# A nanobody against a DUF3006 domain-containing protein

Our target is a DUF3006 domain-containing protein from Bacillota: MKGIIDRFEENFAIIELEDKKMINIDKNIIPKKAKEGDVINIEGDIITLNEKERERLKKEIDELTEDMWKE

Our starting nanobody, numbered sequentially along its chain, is: QVQLQESGGGLVQAGGSLRLSCAASGYTVSNNVNGWYRQAPGKEREFVAAIYDSGTTDYADSVKGRFTISRDNAKNTVYLQMNSLKPEDTAVYYCAAIRRRWSGPKTYWGQGTQVTVSS

In silico complex, binder last:
Amino acid sequence: MKGIIDRFEENFAIIELEDKKMINIDKNIIPKKAKEGDVINIEGDIITLNEKERERLKKEIDELTEDMWKE
Amino acid sequence: QVQLQESGGGLVQAGGSLRLSCAASGYTVSNNVNGWYRQAPGKEREFVAAIYDSGTTDYADSVKGRFTISRDNAKNTVYLQMNSLKPEDTAVYYCAAIRRRWSGPKTYWGQGTQVTVSS
């Protein structure tokens, strides 16, 4: 399954799943280079980065920013 | 929870300067898009400035050259330096953050801080 890293807390990361449920994942099993807004693949205890989905969401943010200009 | 708290607004004479601060919690400023909007009485809210996660900045034409957006990642805070202020800059200034979500990008807003520029 996939999720977005919503934020990091003291001992865990809060992840938004594709069905919009929020779960906690232990920081220790998340790749150390992972940042807020990164998309992760979740397969049991195996957590990997999903660069394609990260890039797609980044483009959507850029589009929203242009819409903010359209006053 | 995402919280944005603006400060630094007030009354200033034309030609003066103010620095607005936006203390952020519940997300990391340097990993997201942050910006400033403003709304004057009887007018639509308008874009002022943005700073992207890359560090790239963008400005509305009306403020370009006078306003500077910046951030302090250690303090998780976004700033707006406003120089050469004009009465037309009088407005409530809102801090904003854009974060990636499955349903698409989501914008979070602060409560606003009043800036009043007198002639």

Every structure and every effect on binding here comes from a predictive model, with nothing measured at the bench.

## CDR3 and the target's charged residues

We begin with Asp58→Leu/Arg99→Tyr/Ser103→Asp. Carrying these swaps, the nanobody is predicted to bind about as well as its parent, the starting design. Leu58 reaches the target's Trp69, and Asp103 forms a salt bridge with the target's Lys20. But Tyr99, while still hydrogen-bonding to target backbone, gives up arginine's salt bridge to target Asp6, and the binder's Thr28 and Asn32 lose hydrogen bonds to target Glu36. Gains and losses may cancel, and we keep the parent.

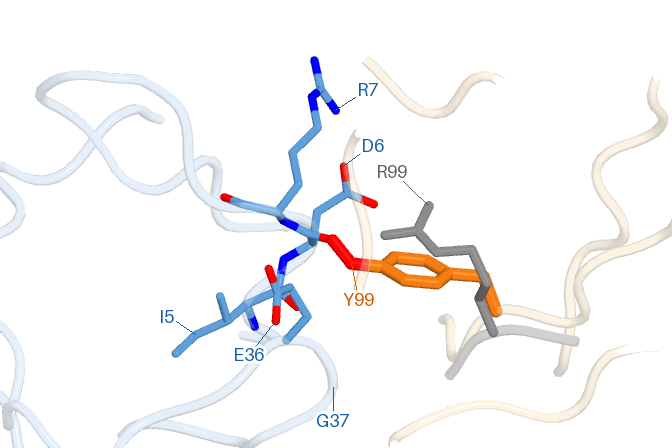
Arg99→Tyr, with the old side chain gray, the new one orange, and target residues including Asp6 and Arg7 blue. In every panel, a dashed line is a polar contact in that particular model; the discussion ignores those that don't recur across predictions.

After Arg100→Ala, predicted affinity is greatly improved. The arginine lies against the target's Lys58 and Ile61, putting one positive charge beside another. Alanine rests on the target's Leu57 instead, and relief from repulsion and crowding probably explains the gain. Elsewhere, binder Arg99 gains a salt bridge to target Glu36 and binder Trp109 meets target Met68, although binder Arg101 lets go of target Glu16. This variant becomes the parent.

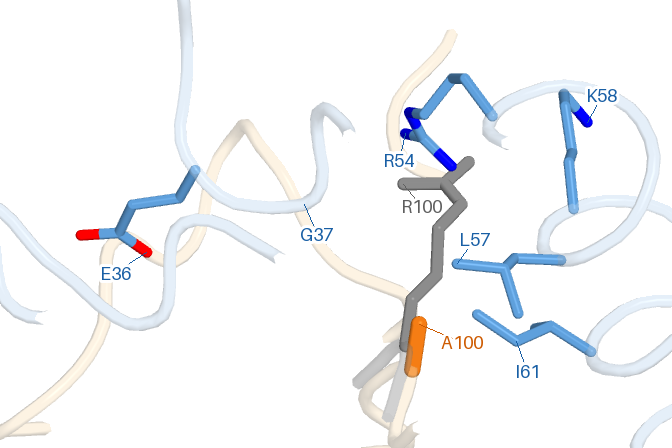
Arg100→Ala beside the target's Leu57, Lys58 and Ile61.

## CDR1 and the target's Arg7, Lys35 and Glu36

Gly26→Leu leaves the nanobody an about equally good binder in the model. Glycine only grazes the target's Arg7, whereas leucine lies against it. That added contact seems to be worth little, and the swap is not carried forward.

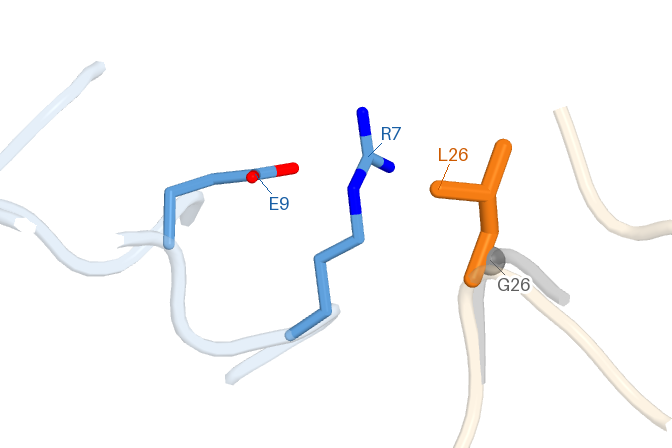
Gly26→Leu near the target's Arg7 and Glu9.

The computed effect of Asn31→Tyr is better engagement of the target. Both side chains lean on the target's Lys35 and Glu36, so a change of partners cannot explain it. Perhaps the broad aromatic ring covers the hydrocarbon portions of these loop residues more fully. Tyr31 joins Ala100 in the parent.

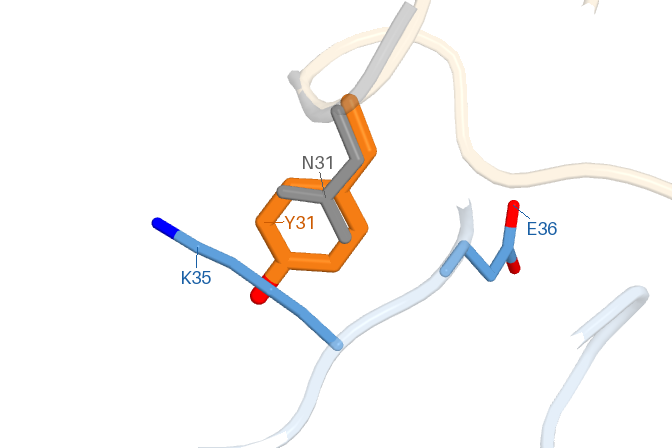
Asn31→Tyr with the target's Lys35 and Glu36.

## CDR3 along the target's helical face

With Gly26→Val/Tyr59→Ser/Ala100→Gly, modelled binding is severely impaired relative to the parent. Neither Val26 nor Ser59 makes a lasting contact. Gly100 loses alanine's hold on target Leu57 and only brushes target Ile4 and Ile61. CDR1 rearranges too, with the binder's Ser30 replacing Thr28 in hydrogen bonding to target Glu36. Glycine may loosen CDR3, but we cannot separate the three swaps, and none is kept.

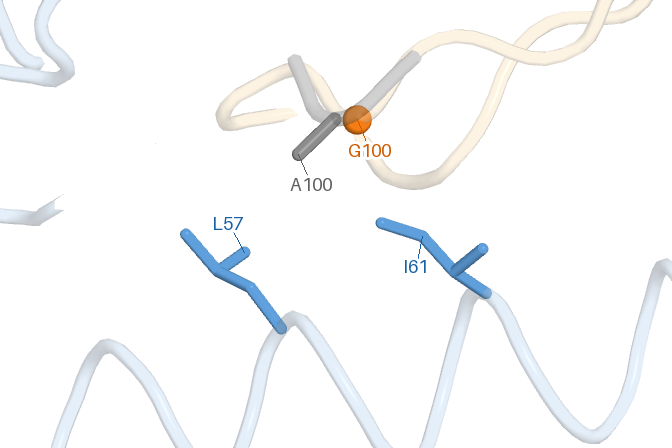
Ala100→Gly beside the target's Leu57 and Ile61.

Expected affinity after Thr28→Ser/Ala50→Val/Pro105→Leu is sharply reduced. In the parent, Thr28 hydrogen-bonds to target Glu36, Ala50 touches target Trp69, and Pro105 sits against target Glu60, Ile61 and Leu64. The variant cannot be placed reliably on the target, so we have no new contacts to read. Larger side chains at 50 and 105 might crowd the interface. The parent stays.

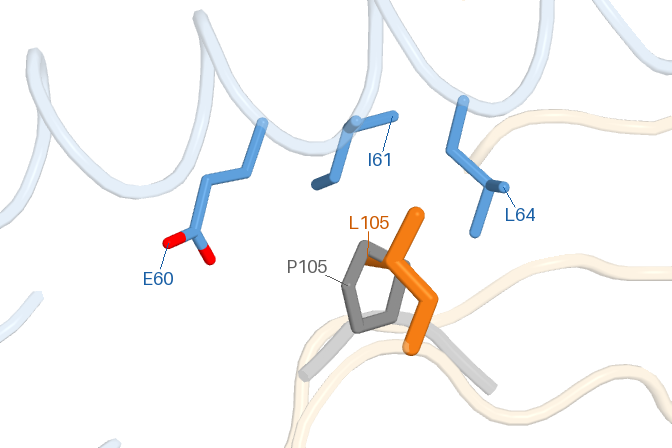
Pro105→Leu with the target's Glu60, Ile61 and Leu64.

## The target's strands and the Glu36 loop

Trp102→Tyr makes the nanobody a much weaker binder in the prediction. Tryptophan spreads across the target's Lys2 to Ile4, Glu16 to Glu18, Lys20 and Val39, and hydrogen-bonds to the backbone of Glu16 and Leu17. Tyrosine keeps the middle of that patch and finds a hydrogen bond to target Glu53, but loses Lys2, Lys20, Val39 and those bonds to target backbone. The site appears to need the size of the indole ring and its NH donor, so we keep tryptophan.

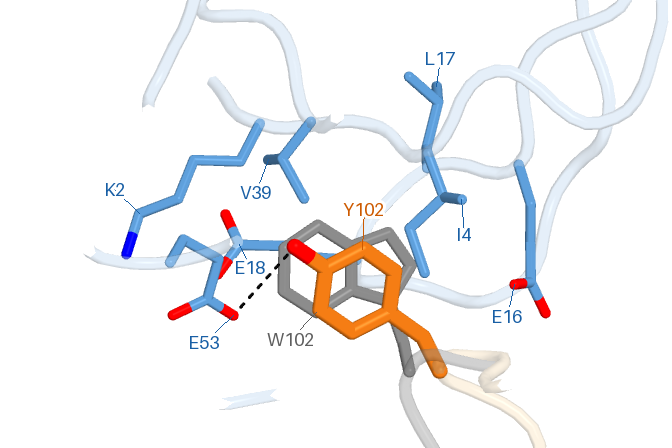
Trp102→Tyr among the target's Lys2, Ile4, Glu16, Leu17, Val39 and Glu53.

The predicted effect of Tyr27→Asn is a large drop in engagement. Tyrosine hardly contacts target Glu36, while Asn27 and the binder's Val29 both make backbone-to-backbone hydrogen bonds with it. However, the nanobody shifts, its Thr28 loses Glu36, and its Tyr31 leaves target Lys35. Tyr27 may matter mainly for shaping CDR1, and it stays.

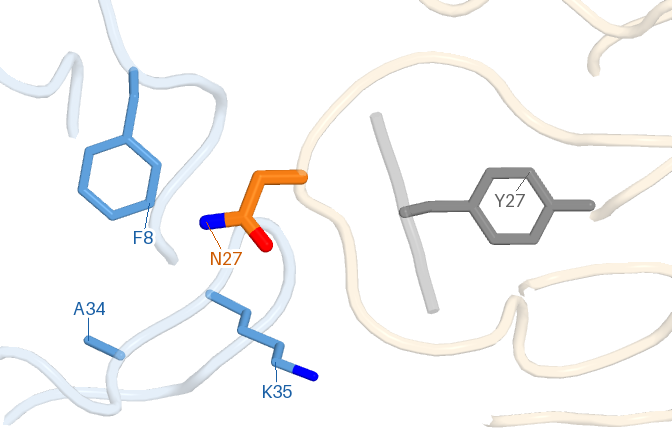
Tyr27→Asn near the target's Phe8, Ala34 and Lys35, with the parent laid onto the new pose.

Carrying Val33→Thr/Ala100→Glu/Trp102→Asn, the nanobody is expected to bind far less well than the parent. No dependable bound arrangement emerges, so we can reason only from the old contacts. Val33 just skims the target's helical face, Ala100 meets its hydrophobic Leu57, and Trp102 covers its strands. Making all three more polar plausibly removes needed packing, and we set the variant aside.

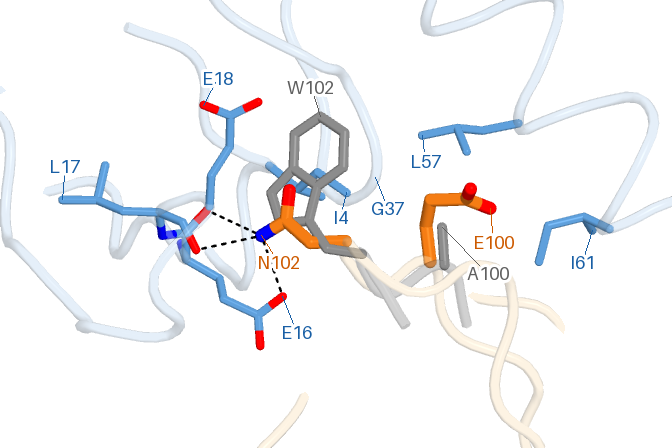
Ala100→Glu/Trp102→Asn with the target's Ile4, Glu16, Leu17, Leu57 and Ile61.

After Tyr27→His/Ala50→Met/Trp102→Tyr, computed affinity is reduced. His27 grazes target Glu36 as tyrosine does, and Met50 keeps alanine's contact with target Trp69. Tyr102 again trades bonds to the target's backbone for one to its Glu53, and binder Thr28 loses Glu36. The drop is smaller than with Trp102→Tyr alone, perhaps because binder Tyr31 picks up target Asp38 and Arg54. Still, the parent stands.

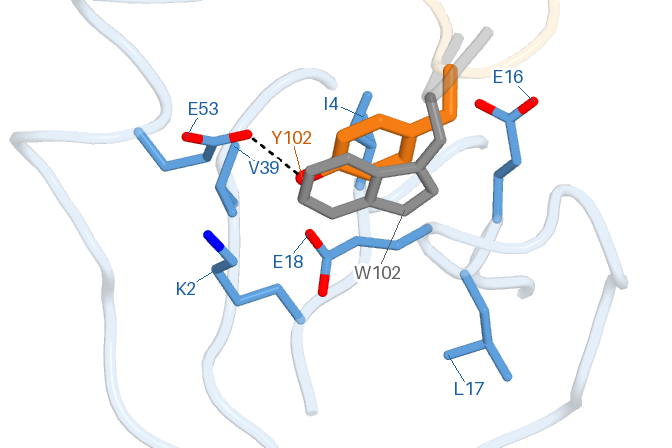
Trp102→Tyr in this triple variant, with the target's Ile4, Glu16, Glu18 and Glu53.

## CDR2 and CDR3 across helices and strands

Ala50→Leu/Asp53→Phe/Arg101→Glu leaves us a far weaker predicted binder, with no trustworthy position on the target. In the parent, Ala50 meets target Trp69, Asp53 lies at the edge of target Arg54 and Lys58, and Arg101 forms a salt bridge with target Asp6. Glutamate could turn that attraction into repulsion, though the two bulkier side chains may contribute as well. We keep none of them.

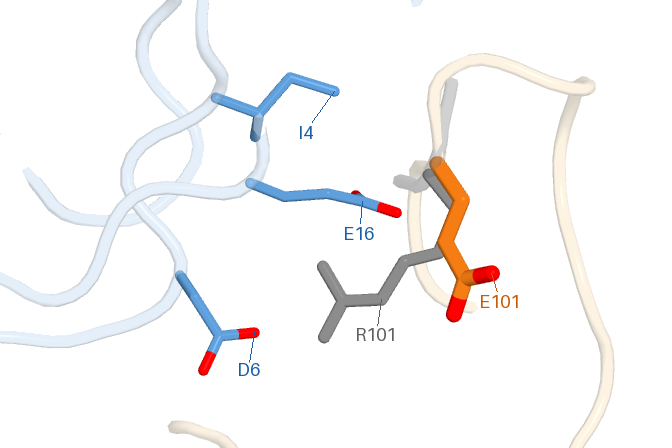
Arg101→Glu near the target's Ile4, Asp6 and Glu16.

Asp53→Tyr on its own greatly reduces modelled engagement. Where aspartate only skirts target Arg54 and Lys58, tyrosine lies against target Glu55 and Lys58, hydrogen-bonding to Glu55 and, through its backbone, to target Asp62. Meanwhile, the binder's Thr28 and Tyr31 both lose target Glu36. Accommodating the ring seems to pull CDR1 out of place, and the swap also removes a negative charge near two basic residues. Asp53 stays.

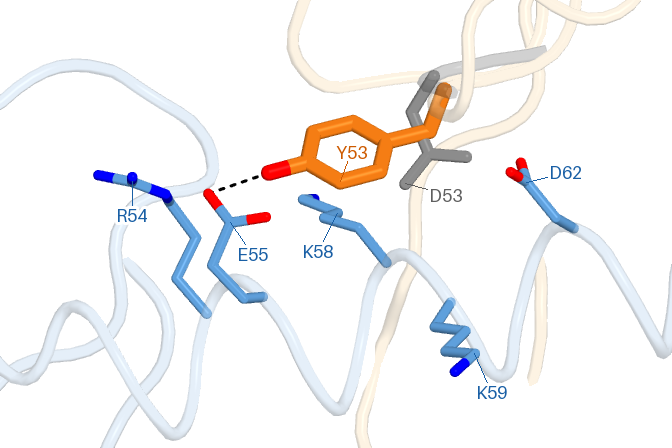
Asp53→Tyr by the target's Glu55, Lys58 and Asp62, with the parent laid onto the new pose.

With Pro105→Ala, predicted binding is heavily impaired. Alanine still touches target Ile61 and Leu64 but no longer reaches target Glu60, and the binder's Ile98 slips off Ile61. Those modest changes hardly account for so large an effect. Proline's ring restricts the backbone, so it may also hold CDR3 in a shape that fits. We retain it.

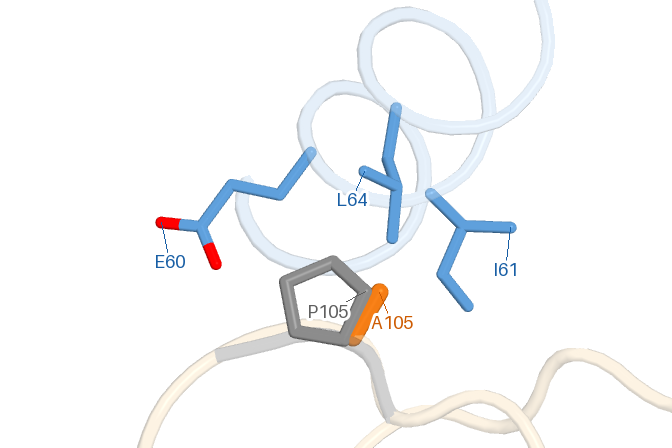
Pro105→Ala against the target's Glu60, Ile61 and Leu64.

Affinity after Val33→Ile/Tyr52→Phe/Trp102→Tyr is computed to fall steeply. Ile33 makes fuller contact than valine, meeting target Ile61, Asp62 and Trp69. Phe52 stays on Trp69 but, lacking a hydroxyl, loses the hydrogen bond to it, and also leaves target Thr65. Tyr102 again misses target Lys2 and Val39, and binder Thr28 and Tyr31 lose target Glu36. Trp102→Tyr is costly enough alone that we cannot judge its companions. The parent is unchanged.

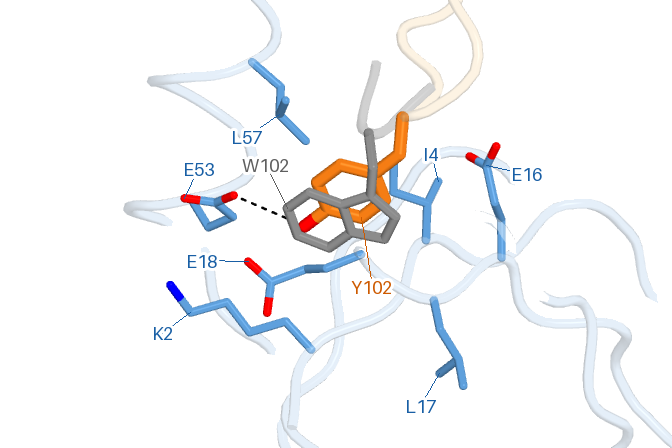
Trp102→Tyr with the target's Lys2, Ile4, Glu16, Glu53 and Leu57.

Asp53→Trp leaves the nanobody a much weaker binder in the model. Tryptophan turns aspartate's glancing contact into packing along target Arg54, Lys58 and Ile61, and CDR2 gains contacts with target Asp62. In exchange, the binder's Tyr37, Arg99 and Ala100 lose their interactions with the target's Met68, Glu36 and Leu57, respectively. As with tyrosine, a large ring here appears to win local contacts at the expense of the wider fit, and it is not kept.

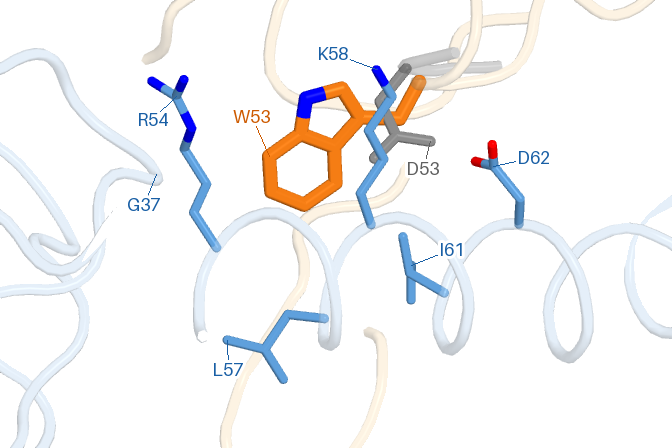
Asp53→Trp by the target's Arg54, Lys58, Ile61 and Asp62, with the parent laid onto the new pose.

## Around the target's Ile61 and Thr65

The predicted effect of Val33→Pro/Asn34→His/Ile98→Val is improved engagement. Pro33 settles against target Ile61 and Thr65, which Val33 only brushes. Val98 keeps isoleucine's contact with Ile61 and exchanges the target's Met68 and Trp69 for its Leu64 and Thr65. Binder position 34 has no persistent contact before or after. A closer fit to the helical surface is a reasonable reading, though no single swap can take the credit. All three enter the parent.

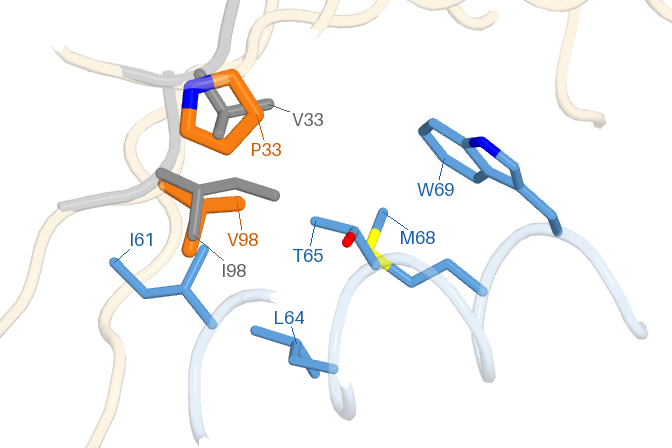
Val33→Pro/Ile98→Val facing the target's Ile61, Leu64, Thr65, Met68 and Trp69.

Carrying Pro33→His, the nanobody is predicted to bind far more weakly than this new parent. Histidine retains target Ile61 and Thr65 and adds a hydrogen bond to target Asp62, while binder Ala100 moves from target Leu57 to Ile61. The contacts alone don't explain the loss; the larger residue may disturb the loop's shape or the seating of CDR3. Pro33 stays.

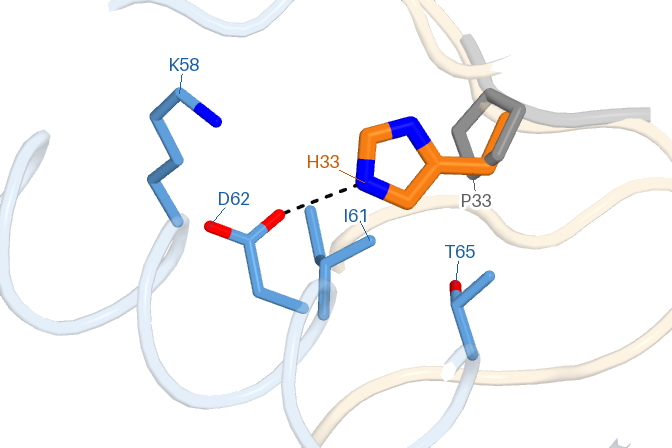
Pro33→His beside the target's Ile61, Asp62 and Thr65.

## The interface as a whole

The best design carries Asn31→Tyr/Val33→Pro/Asn34→His/Ile98→Val/Arg100→Ala. Its interface is modelled with confidence, and it is predicted to bind far better than the starting nanobody.

Its sequence is: QVQLQESGGGLVQAGGSLRLSCAASGYTVSYNPHGWYRQAPGKEREFVAAIYDSGTTDYADSVKGRFTISRDNAKNTVYLQMNSLKPEDTAVYYCAAVRARWSGPKTYWGQGTQVTVSS

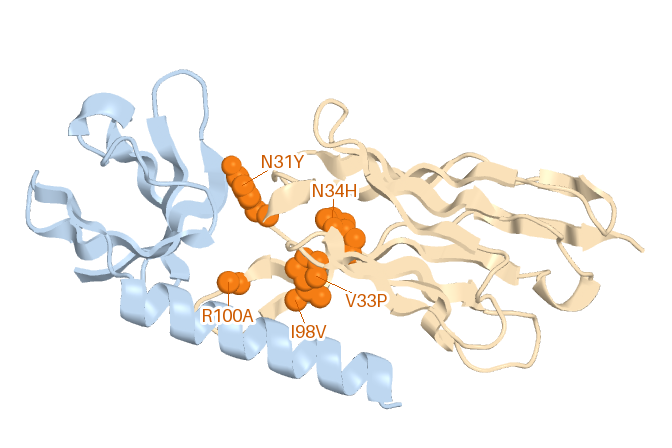
The final complex, with the target pale blue, the binder pale orange, and side chains that differ from the start as orange spheres.

So what does this target want? On its strands, the predictions favor tryptophan at binder position 102, for broad packing and a hydrogen bond to the backbone of target Glu16. Beside it they favor positive charge, with the binder's Arg99 and Arg101 pairing with target Asp6, and Arg99 also with target Glu36. At the target's Lys35–Glu36 loop, they favor hydrogen bonds from binder Thr28 and an aromatic Tyr31.

Along the helical face, the predictions favor compact, nonpolar side chains: binder Ala100 on target Leu57, and binder Pro33, Val98 and Pro105 around target Ile61. The binder's small, acidic Asp53 complements target Lys58. Further along, its Tyr37 covers target Met68, and its Phe47, Ala50 and Tyr52 surround target Trp69.

In the binder, the predictions argue against arginine at 100, large aromatics at 53, histidine at 33, and replacing Trp102, Pro105 or Tyr27. They also caution us against judging a swap by its own new contacts, since several variants gain locally while losing their grip elsewhere.